Designing a minibinder against the endoribonuclease YbeY

A phenylalanine on one of the target's strands is the landmark of this binding site, with nonpolar side chains beside it and many acidic ones nearby. The target is the endoribonuclease YbeY from Bacillota, and the starting design was a helical minibinder of 72 residues. All structures and binding outcomes described here were computed, not measured.

Target sequence: MKTRIDIEGPDEVTALFSRPVKEVSESILARHETDDKDITVSFYLEFVDDEYMLEVNKTYRNMDKTTDVLSFPALNCKEGTIIYNKCDIDYENNELFLGDILIATSKIYSQAESYNHSPLRECVFLASHGLLHLLGYDHEDKRSEEVMLAIQEEVLKELNYER

Starting binder: MRPLTEREMRFFALMYAPIFQKYFPGTEEGQRFLKAYRAFRRSENLSEAFRELRRVFRRYASGNEEARRFFQ

Predicted starting complex, target first:
Amino acid sequence: MKTRIDIEGPDEVTALFSRPVKEVSESILARHETDDKDITVSFYLEFVDDEYMLEVNKTYRNMDKTTDVLSFPALNCKEGTIIYNKCDIDYENNELFLGDILIATSKIYSQAESYNHSPLRECVFLASHGLLHLLGYDHEDKRSEEVMLAIQEEVLKELNYER
Amino acid sequence: MRPLTEREMRFFALMYAPIFQKYFPGTEEGQRFLKAYRAFRRSENLSEAFRELRRVFRRYASGNEEARRFFQ
Repeated sequence: MKTRIDIEGPDEVTALFSRPVKEVSESILARHETDDKDITVSFYLEFVDDEYMLEVNKTYRNMDKTTDVLSFPALNCKEGTIIYNKCDIDYENNELFLGDILIATSKIYSQAESYNHSPLRECVFLASHGLLHLLGYDHEDKRSEEVMLAIQEEVLKELNYER
Repeated sequence: MRPLTEREMRFFALMYAPIFQKYFPGTEEGQRFLKAYRAFRRSENLSEAFRELRRVFRRYASGNEEARRFFQ
């Protein structure tokens, strides 16, 4: 499986976090391979301010508050199974687009402080959380939440992004 | 109407995608929209790409009142 991860945001933020986010994301995607090894799986991730996140959350989820991470799936994945139709494949680029992730930059720093870990650890934790949502995981109950957390913790430990 | 900023174009483009997934799931129309969306996100000329994205959205959302309301 090939990957294309486009990360956007202020230069100082992307300079700090883009490589760690790509590493963690590639590790997660490697655990969720498609049958077609030559297809490129892609998503977008953008670092945004709280004002932008507030407006997006208000419009998209009808919630008048900011949040730390939002995911916008383009596919109907189920619990890590990538489900797609032939029309979902961009044959010109041999690409399967998973969707978008938004991360509120201020929440990276405030939550890192609250949880007593580095901003780097918090950033990749939020990015992995968003990606698992694109892959159809949820946390509606305790069991599904434990599945998501276990994947995140295993990947972060493997790549030395532990607490 | 004044030209949209890049921030505004990205916001509206992002909001169009869930509407297509909600109202046009698994359709060729939805996939043509998502292809235009990906092209927009990768474009060096956001204004031109956004006009194309909006044209695609309007063409396929015109029969859906709720979709049209979000992005008039």

Binder helix 1 lay across that phenylalanine, target F72, and the target helix carrying Y52 and V56. Binder helix 2 faced the target's strands and an acidic loop. Each variant was made from the current lead, initially the starting design, and compared with it. Mutations always refer to the binder.

1. The L14→A variant was predicted to bind the target far worse. On helix 1, L14 had nestled against target V56, F72, D100 and L102, and with alanine no reliable bound arrangement emerged. A methyl group was probably too small to fill this largely nonpolar patch.

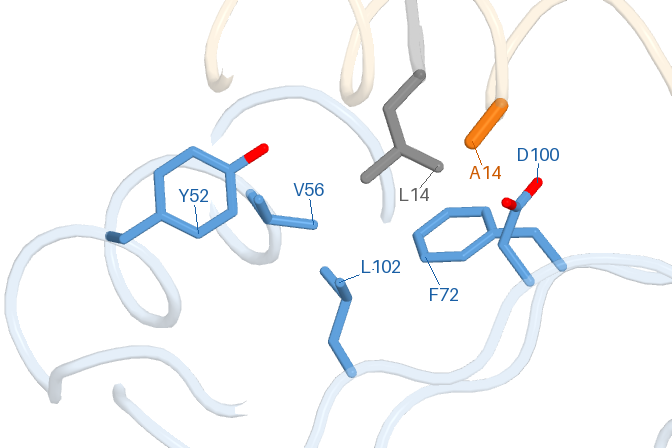
L14→A, with the old side chain in gray, the new one in orange, and target Y52, V56, F72, D100 and L102 in blue. Throughout, dashed lines are the polar contacts of just the one model drawn; some don't hold up in repeat predictions, and the text doesn't count them.

2. Introducing L14→E into the binder sharply lowered its predicted affinity. Again the binder could not be placed with confidence. Glutamate has more reach than alanine, but would presumably bury a negative charge among nonpolar groups and beside target D100.

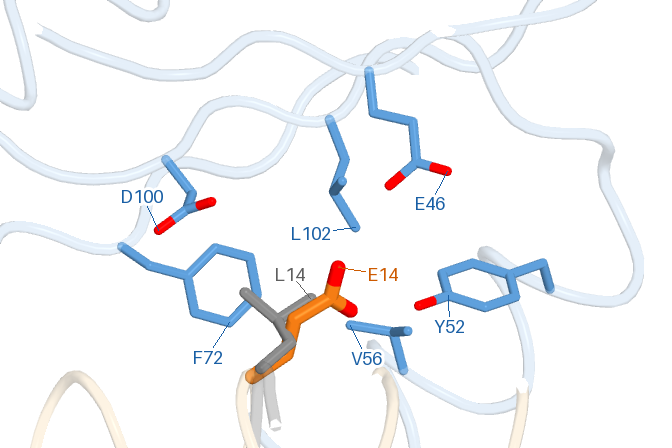
L14→E overlaid on the lead's pose, with target V56, F72, D100 and L102.

3. The prediction for R38→K/E44→P was essentially unaltered binding, so the lead stayed. On helix 2, lysine kept arginine's salt bridge to target D90 and its contact with target F97, and added a bridge to target E95. Binder loop position 44 had no lasting contact before or after.

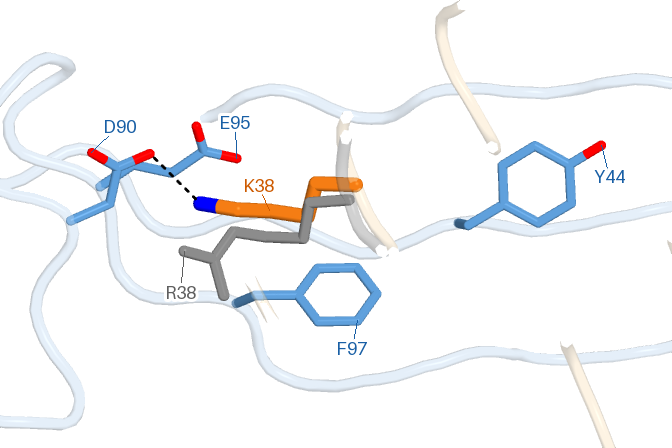
R38→K beside target Y44, D90, E95 and F97.

4. In the calculations, F11→E/K35→P appeared to compromise binding severely, leaving no dependable complex. Binder F11 had rested on target Y52, E55, V56 and T59, while binder K35 had paired with target E92. Replacing the ring with an acid could have spoiled the packing, and proline could have distorted helix 2, but the effects were not separated.

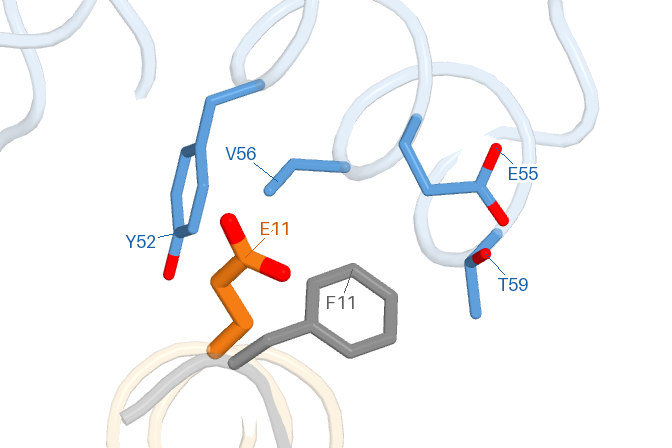
F11→E overlaid on the lead's pose, with target Y52, E55, V56 and T59.

5. The Q21→H/P25→A/E28→P variant was expected to bind more tightly, and it became the current lead. On helix 1, Q21 had touched target A74 and hydrogen-bonded to its backbone. Histidine instead bonded to target N76 and the backbone of target P73 and L75, lying against A74 and L75. At previously uninvolved binder positions, A25 grazed target D88 and P28 met target C87, while binder Q31 gained a bond to the backbone of target I89. A closer fit to the target's loops plausibly helped, though no single mutation could be credited.

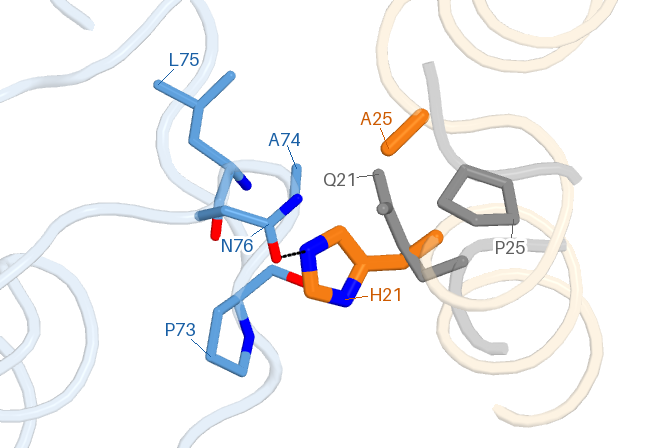
Q21→H and P25→A with target P73, A74, L75 and N76.

6. With L14→F, the binder was predicted to bind worse. Phenylalanine reached the same target residues as leucine, but neighbouring binder F11 lost its backbone hydrogen bond to target Y52 and its contact with target T59. Binder R7 also came off target Y52. The larger ring probably nudged helix 1 out of place.

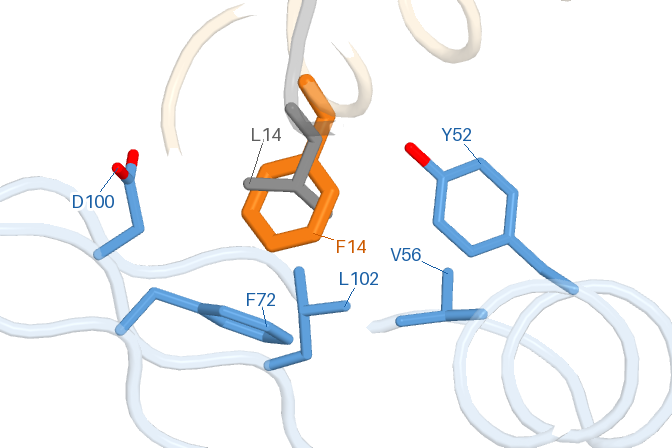
L14→F among target Y52, V56, F72, D100 and L102.

7. The F20→M variant was predicted to bind far better and became the current lead. Neither side chain at this helix 1 position touched the target consistently, so the contacts did not explain the gain. A change in the binder's internal packing is one possibility.

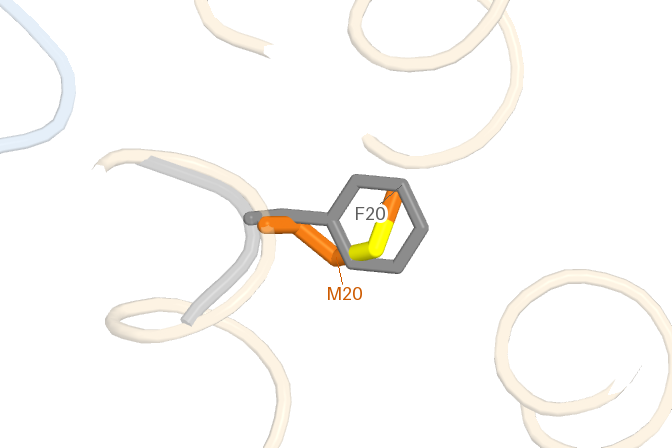
F20→M, with no target residue near enough to be drawn.

8. Introducing R38→K alone left the modelled affinity about the same, and it was not kept. Arginine had paired with target D90, whereas lysine bridged target D90 and E95 and leaned on target F97. Either positive side chain seemed to suit this acidic patch, and the added contacts brought no clear benefit.

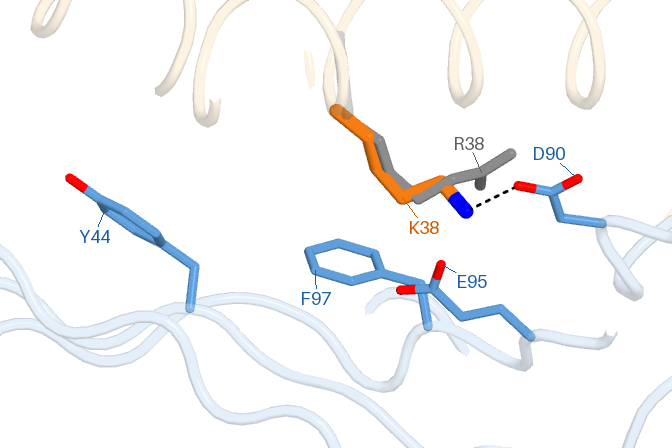
R38→K with target Y44, D90, E95 and F97.

9. The computed result for L14→M/R42→Y was greatly impaired binding, with no trustworthy placement on the target. Flexible methionine may have fitted the nonpolar patch less well than branched leucine. On helix 2, tyrosine could not reproduce the salt bridges from R42 to target D6 and E95. Either mutation, or both, could have been responsible.

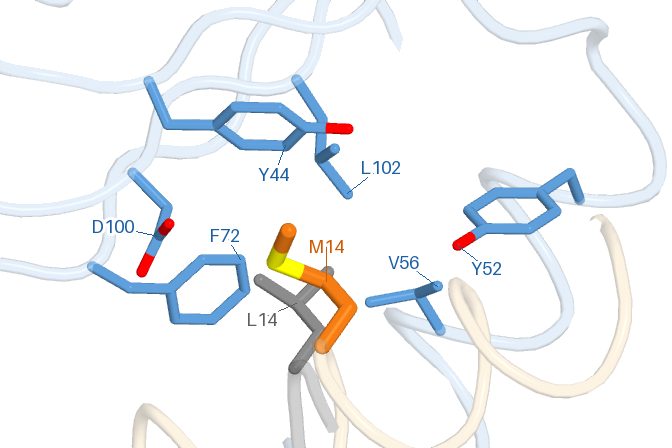
L14→M among target Y52, V56, F72, D100 and L102.

10. By prediction, R10→Q/Y37→R appeared neutral, and the lead was unchanged. On helix 1, position 10 gave up a salt bridge to target E8 and only brushed target Y52. On helix 2, Y37 had touched target F97 and hydrogen-bonded to target D100, while arginine formed a salt bridge to D100. Among other shifts, binder R41 lost its bridge to target E46. Gains and losses may have cancelled.

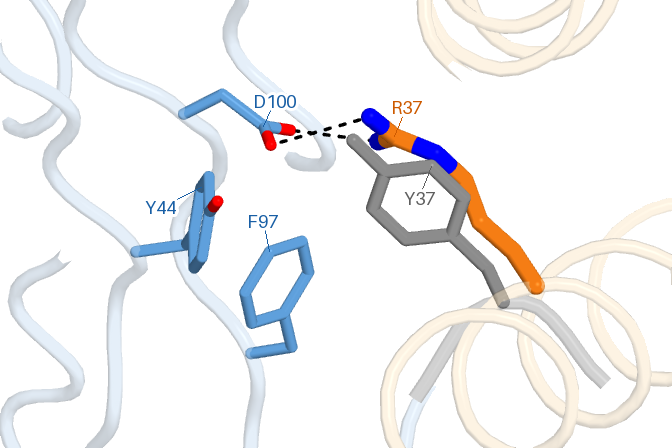
Y37→R beside target Y44, F97 and D100.

11. Compared with the current lead, Q31→E/R38→E/R42→N was expected to bind much more weakly, and no convincing complex emerged. Binder Q31 had contacted target C87 and I89, and the two arginines had paired with target D90, D6 and E95. Together the mutations made helix 2 much less positive, probably setting acids against an acidic surface.

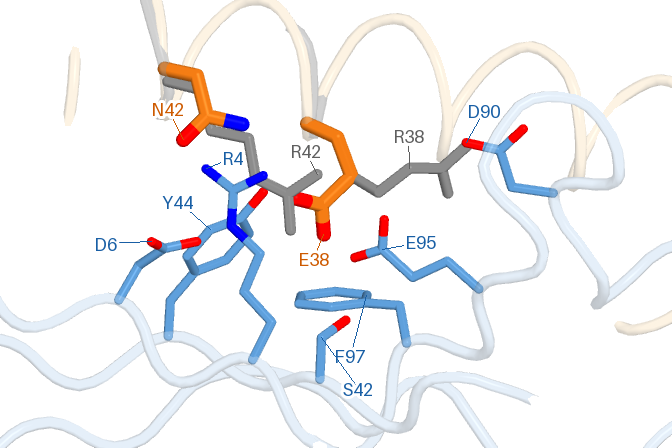
R38→E and R42→N overlaid on the lead's pose, with target R4, D6, D90, E95 and F97.

12. With I19→V/P28→E/R38→M, the binder was predicted to bind about equally well, and the lead stayed. Methionine lost the salt bridge to target D90 but lay against target E95 and F97, suggesting that the charge at position 38 was dispensable. Binder E28 only skimmed target C87, where proline had packed, and position 19 remained off the interface.

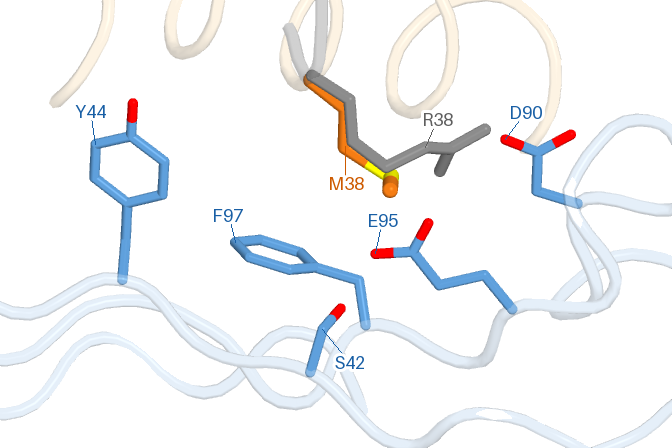
R38→M with target Y44, D90, E95 and F97.

13. The A17→L/R38→K variant bound better in the model and became the current lead. On helix 1, leucine reached target D100, where alanine had made no steady contact, and lysine again bridged target D90 and E95. Binder L34 also settled on target A74, and binder G26 gained a backbone hydrogen bond to target N85. Since R38→K alone had been neutral on the same lead, the added bulk of L17 probably drove the gain, alone or with the lysine.

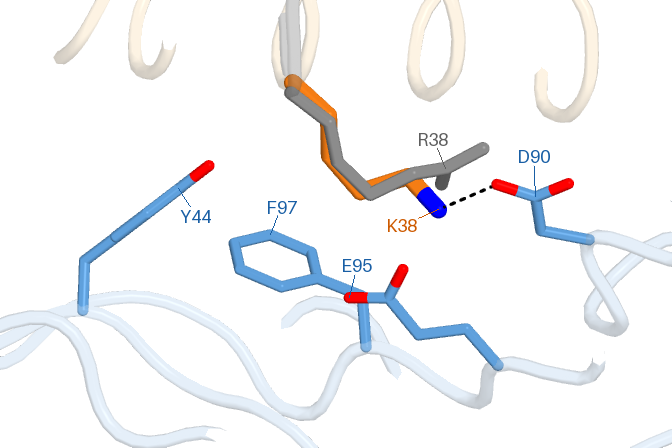
R38→K near target Y44, D90, E95 and F97.

14. Introducing M1→Q/I19→V/G30→M kept the predicted affinity about level, and none was carried forward. Binder positions 1 and 19 stayed clear of the target. On helix 2, methionine made a new contact with target A74, perhaps offset by the loss of backbone hydrogen bonds from binder H21 to target P73 and from binder G26 to target D88.

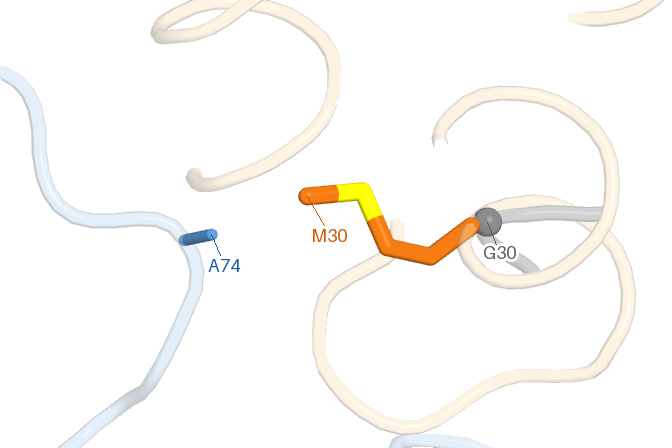
G30→M beside target A74.

15. The model's verdict on E29→Q/R59→K was unaltered binding, so the lead stood. These conservative changes on helices 2 and 3 had no steady target contact before or after. Binder L17 lost its contact with target D100 at no evident cost, so that contact alone may not explain leucine's apparent benefit.

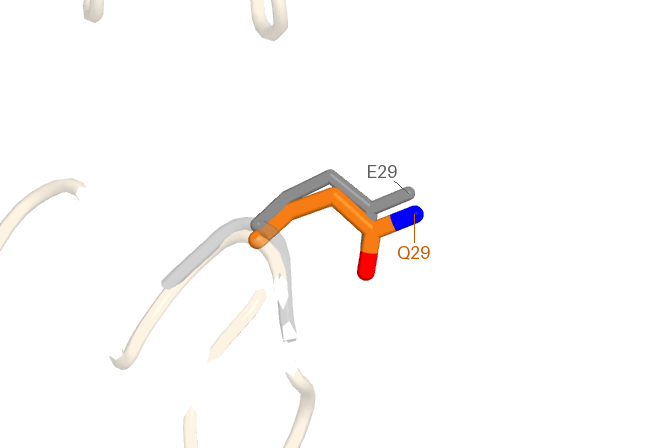
E29→Q, with no target residue close enough to show.

16. In the calculations, R10→H/F11→W/R41→N appeared to compromise binding badly. Tryptophan kept phenylalanine's hold on target Y52 and T59 but lost target E55 and V56. On helix 2, asparagine still touched target Y44 but lacked the salt bridges from R41 to target E8 and D100. Position 10 made only glancing contact either way. Lost charge pairing and poorer ring fit were both plausible causes.

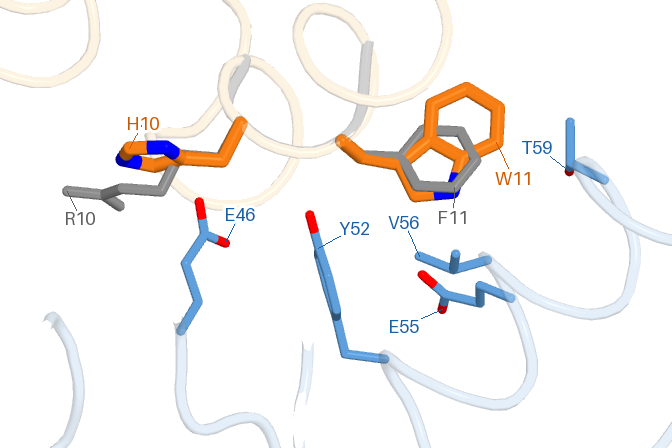
R10→H and F11→W with target E46, Y52, E55, V56 and T59.

17. The H21→V/R41→Y/R42→D variant was expected to bind far more weakly than the current lead. Valine touched only target A74, losing histidine's hydrogen bonds, and tyrosine kept target Y44 without arginine's salt bridges. Aspartate paired with target R4, removing the like-charge contact of binder R42, but it gave up the bridges to target D6 and E95 and sat near the negative D6. These losses presumably outweighed the new pair.

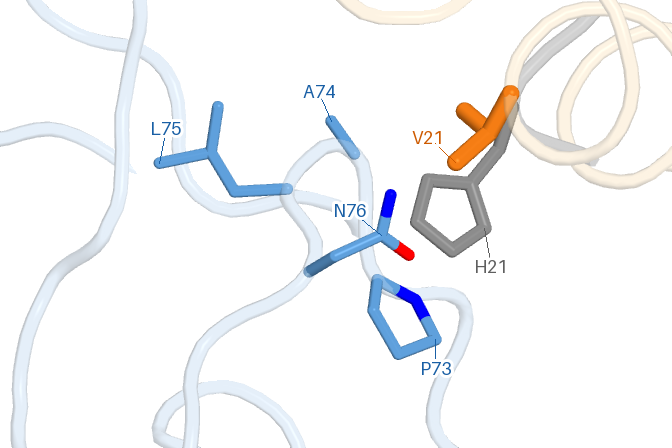
H21→V beside target P73, A74, L75 and N76.

18. With R54→K, the binder was predicted to bind about equally well, and the mutation was not kept. This helix 3 position retained its charge and had no persistent target contact with either side chain, consistent with a neutral result.

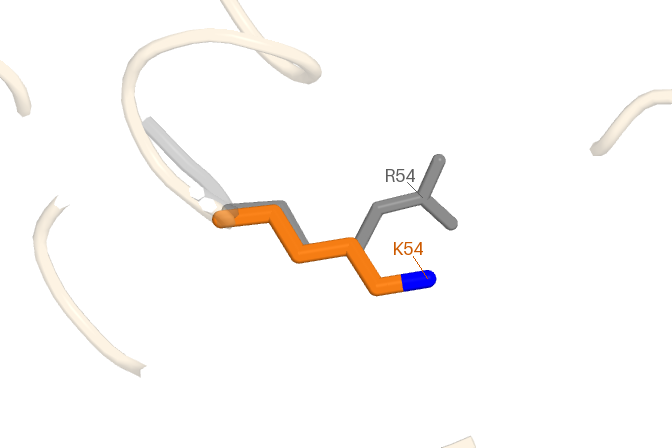
R54→K, with no target residue within drawing range.

19. The K38→L/R41→V variant was predicted to bind far worse and could not be positioned reliably. It removed the charges that had paired with target D90 and E95 (from K38) and target E8 and D100 (from R41). Because an earlier lead had tolerated uncharged methionine at 38, suspicion fell more on position 41, although it was never changed alone.

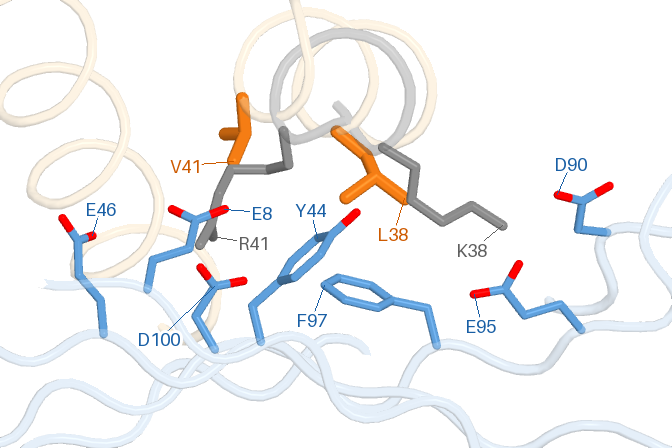
K38→L and R41→V overlaid on the lead's pose, with target E8, Y44, D90, E95, F97 and D100.

The best design overall was variant 13, carrying A17→L/F20→M/Q21→H/P25→A/E28→P/R38→K. It was predicted to bind far better than the starting design, with a confidently modelled interface.

Final binder: MRPLTEREMRFFALMYLPIMHKYFAGTPEGQRFLKAYKAFRRSENLSEAFRELRRVFRRYASGNEEARRFFQ

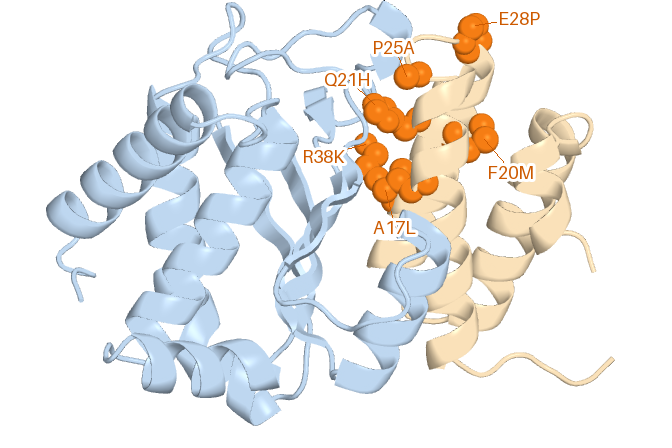
The final complex, with the target in pale blue, the binder in pale orange, and side chains that differ from the start as orange spheres.

On helix 1, the predictions favor closely fitted nonpolar side chains over target Y52, V56, Y60, F72 and L102, supplied by binder F11, L14, M15 and P18. The clearest preference is leucine at 14, which outperformed alanine, glutamate and phenylalanine. They also favor methionine at 20, for reasons the contacts do not reveal, and probably leucine at 17. Histidine at 21, hydrogen-bonding along target P73 to N76, was favored together with binder A25 and P28.

On helix 2, the predictions favor positive charge facing the target's acids, especially arginines at 41 and 42, although that evidence comes from combined mutations. Position 38 accepted arginine, lysine or methionine, and position 37 engaged target D100 with tyrosine or arginine. The changes to avoid are shrinking, enlarging or charging position 14 and stripping helix 2 of its positive charge. Replacing F11 or putting proline at 35 also looks risky, though neither was tested alone.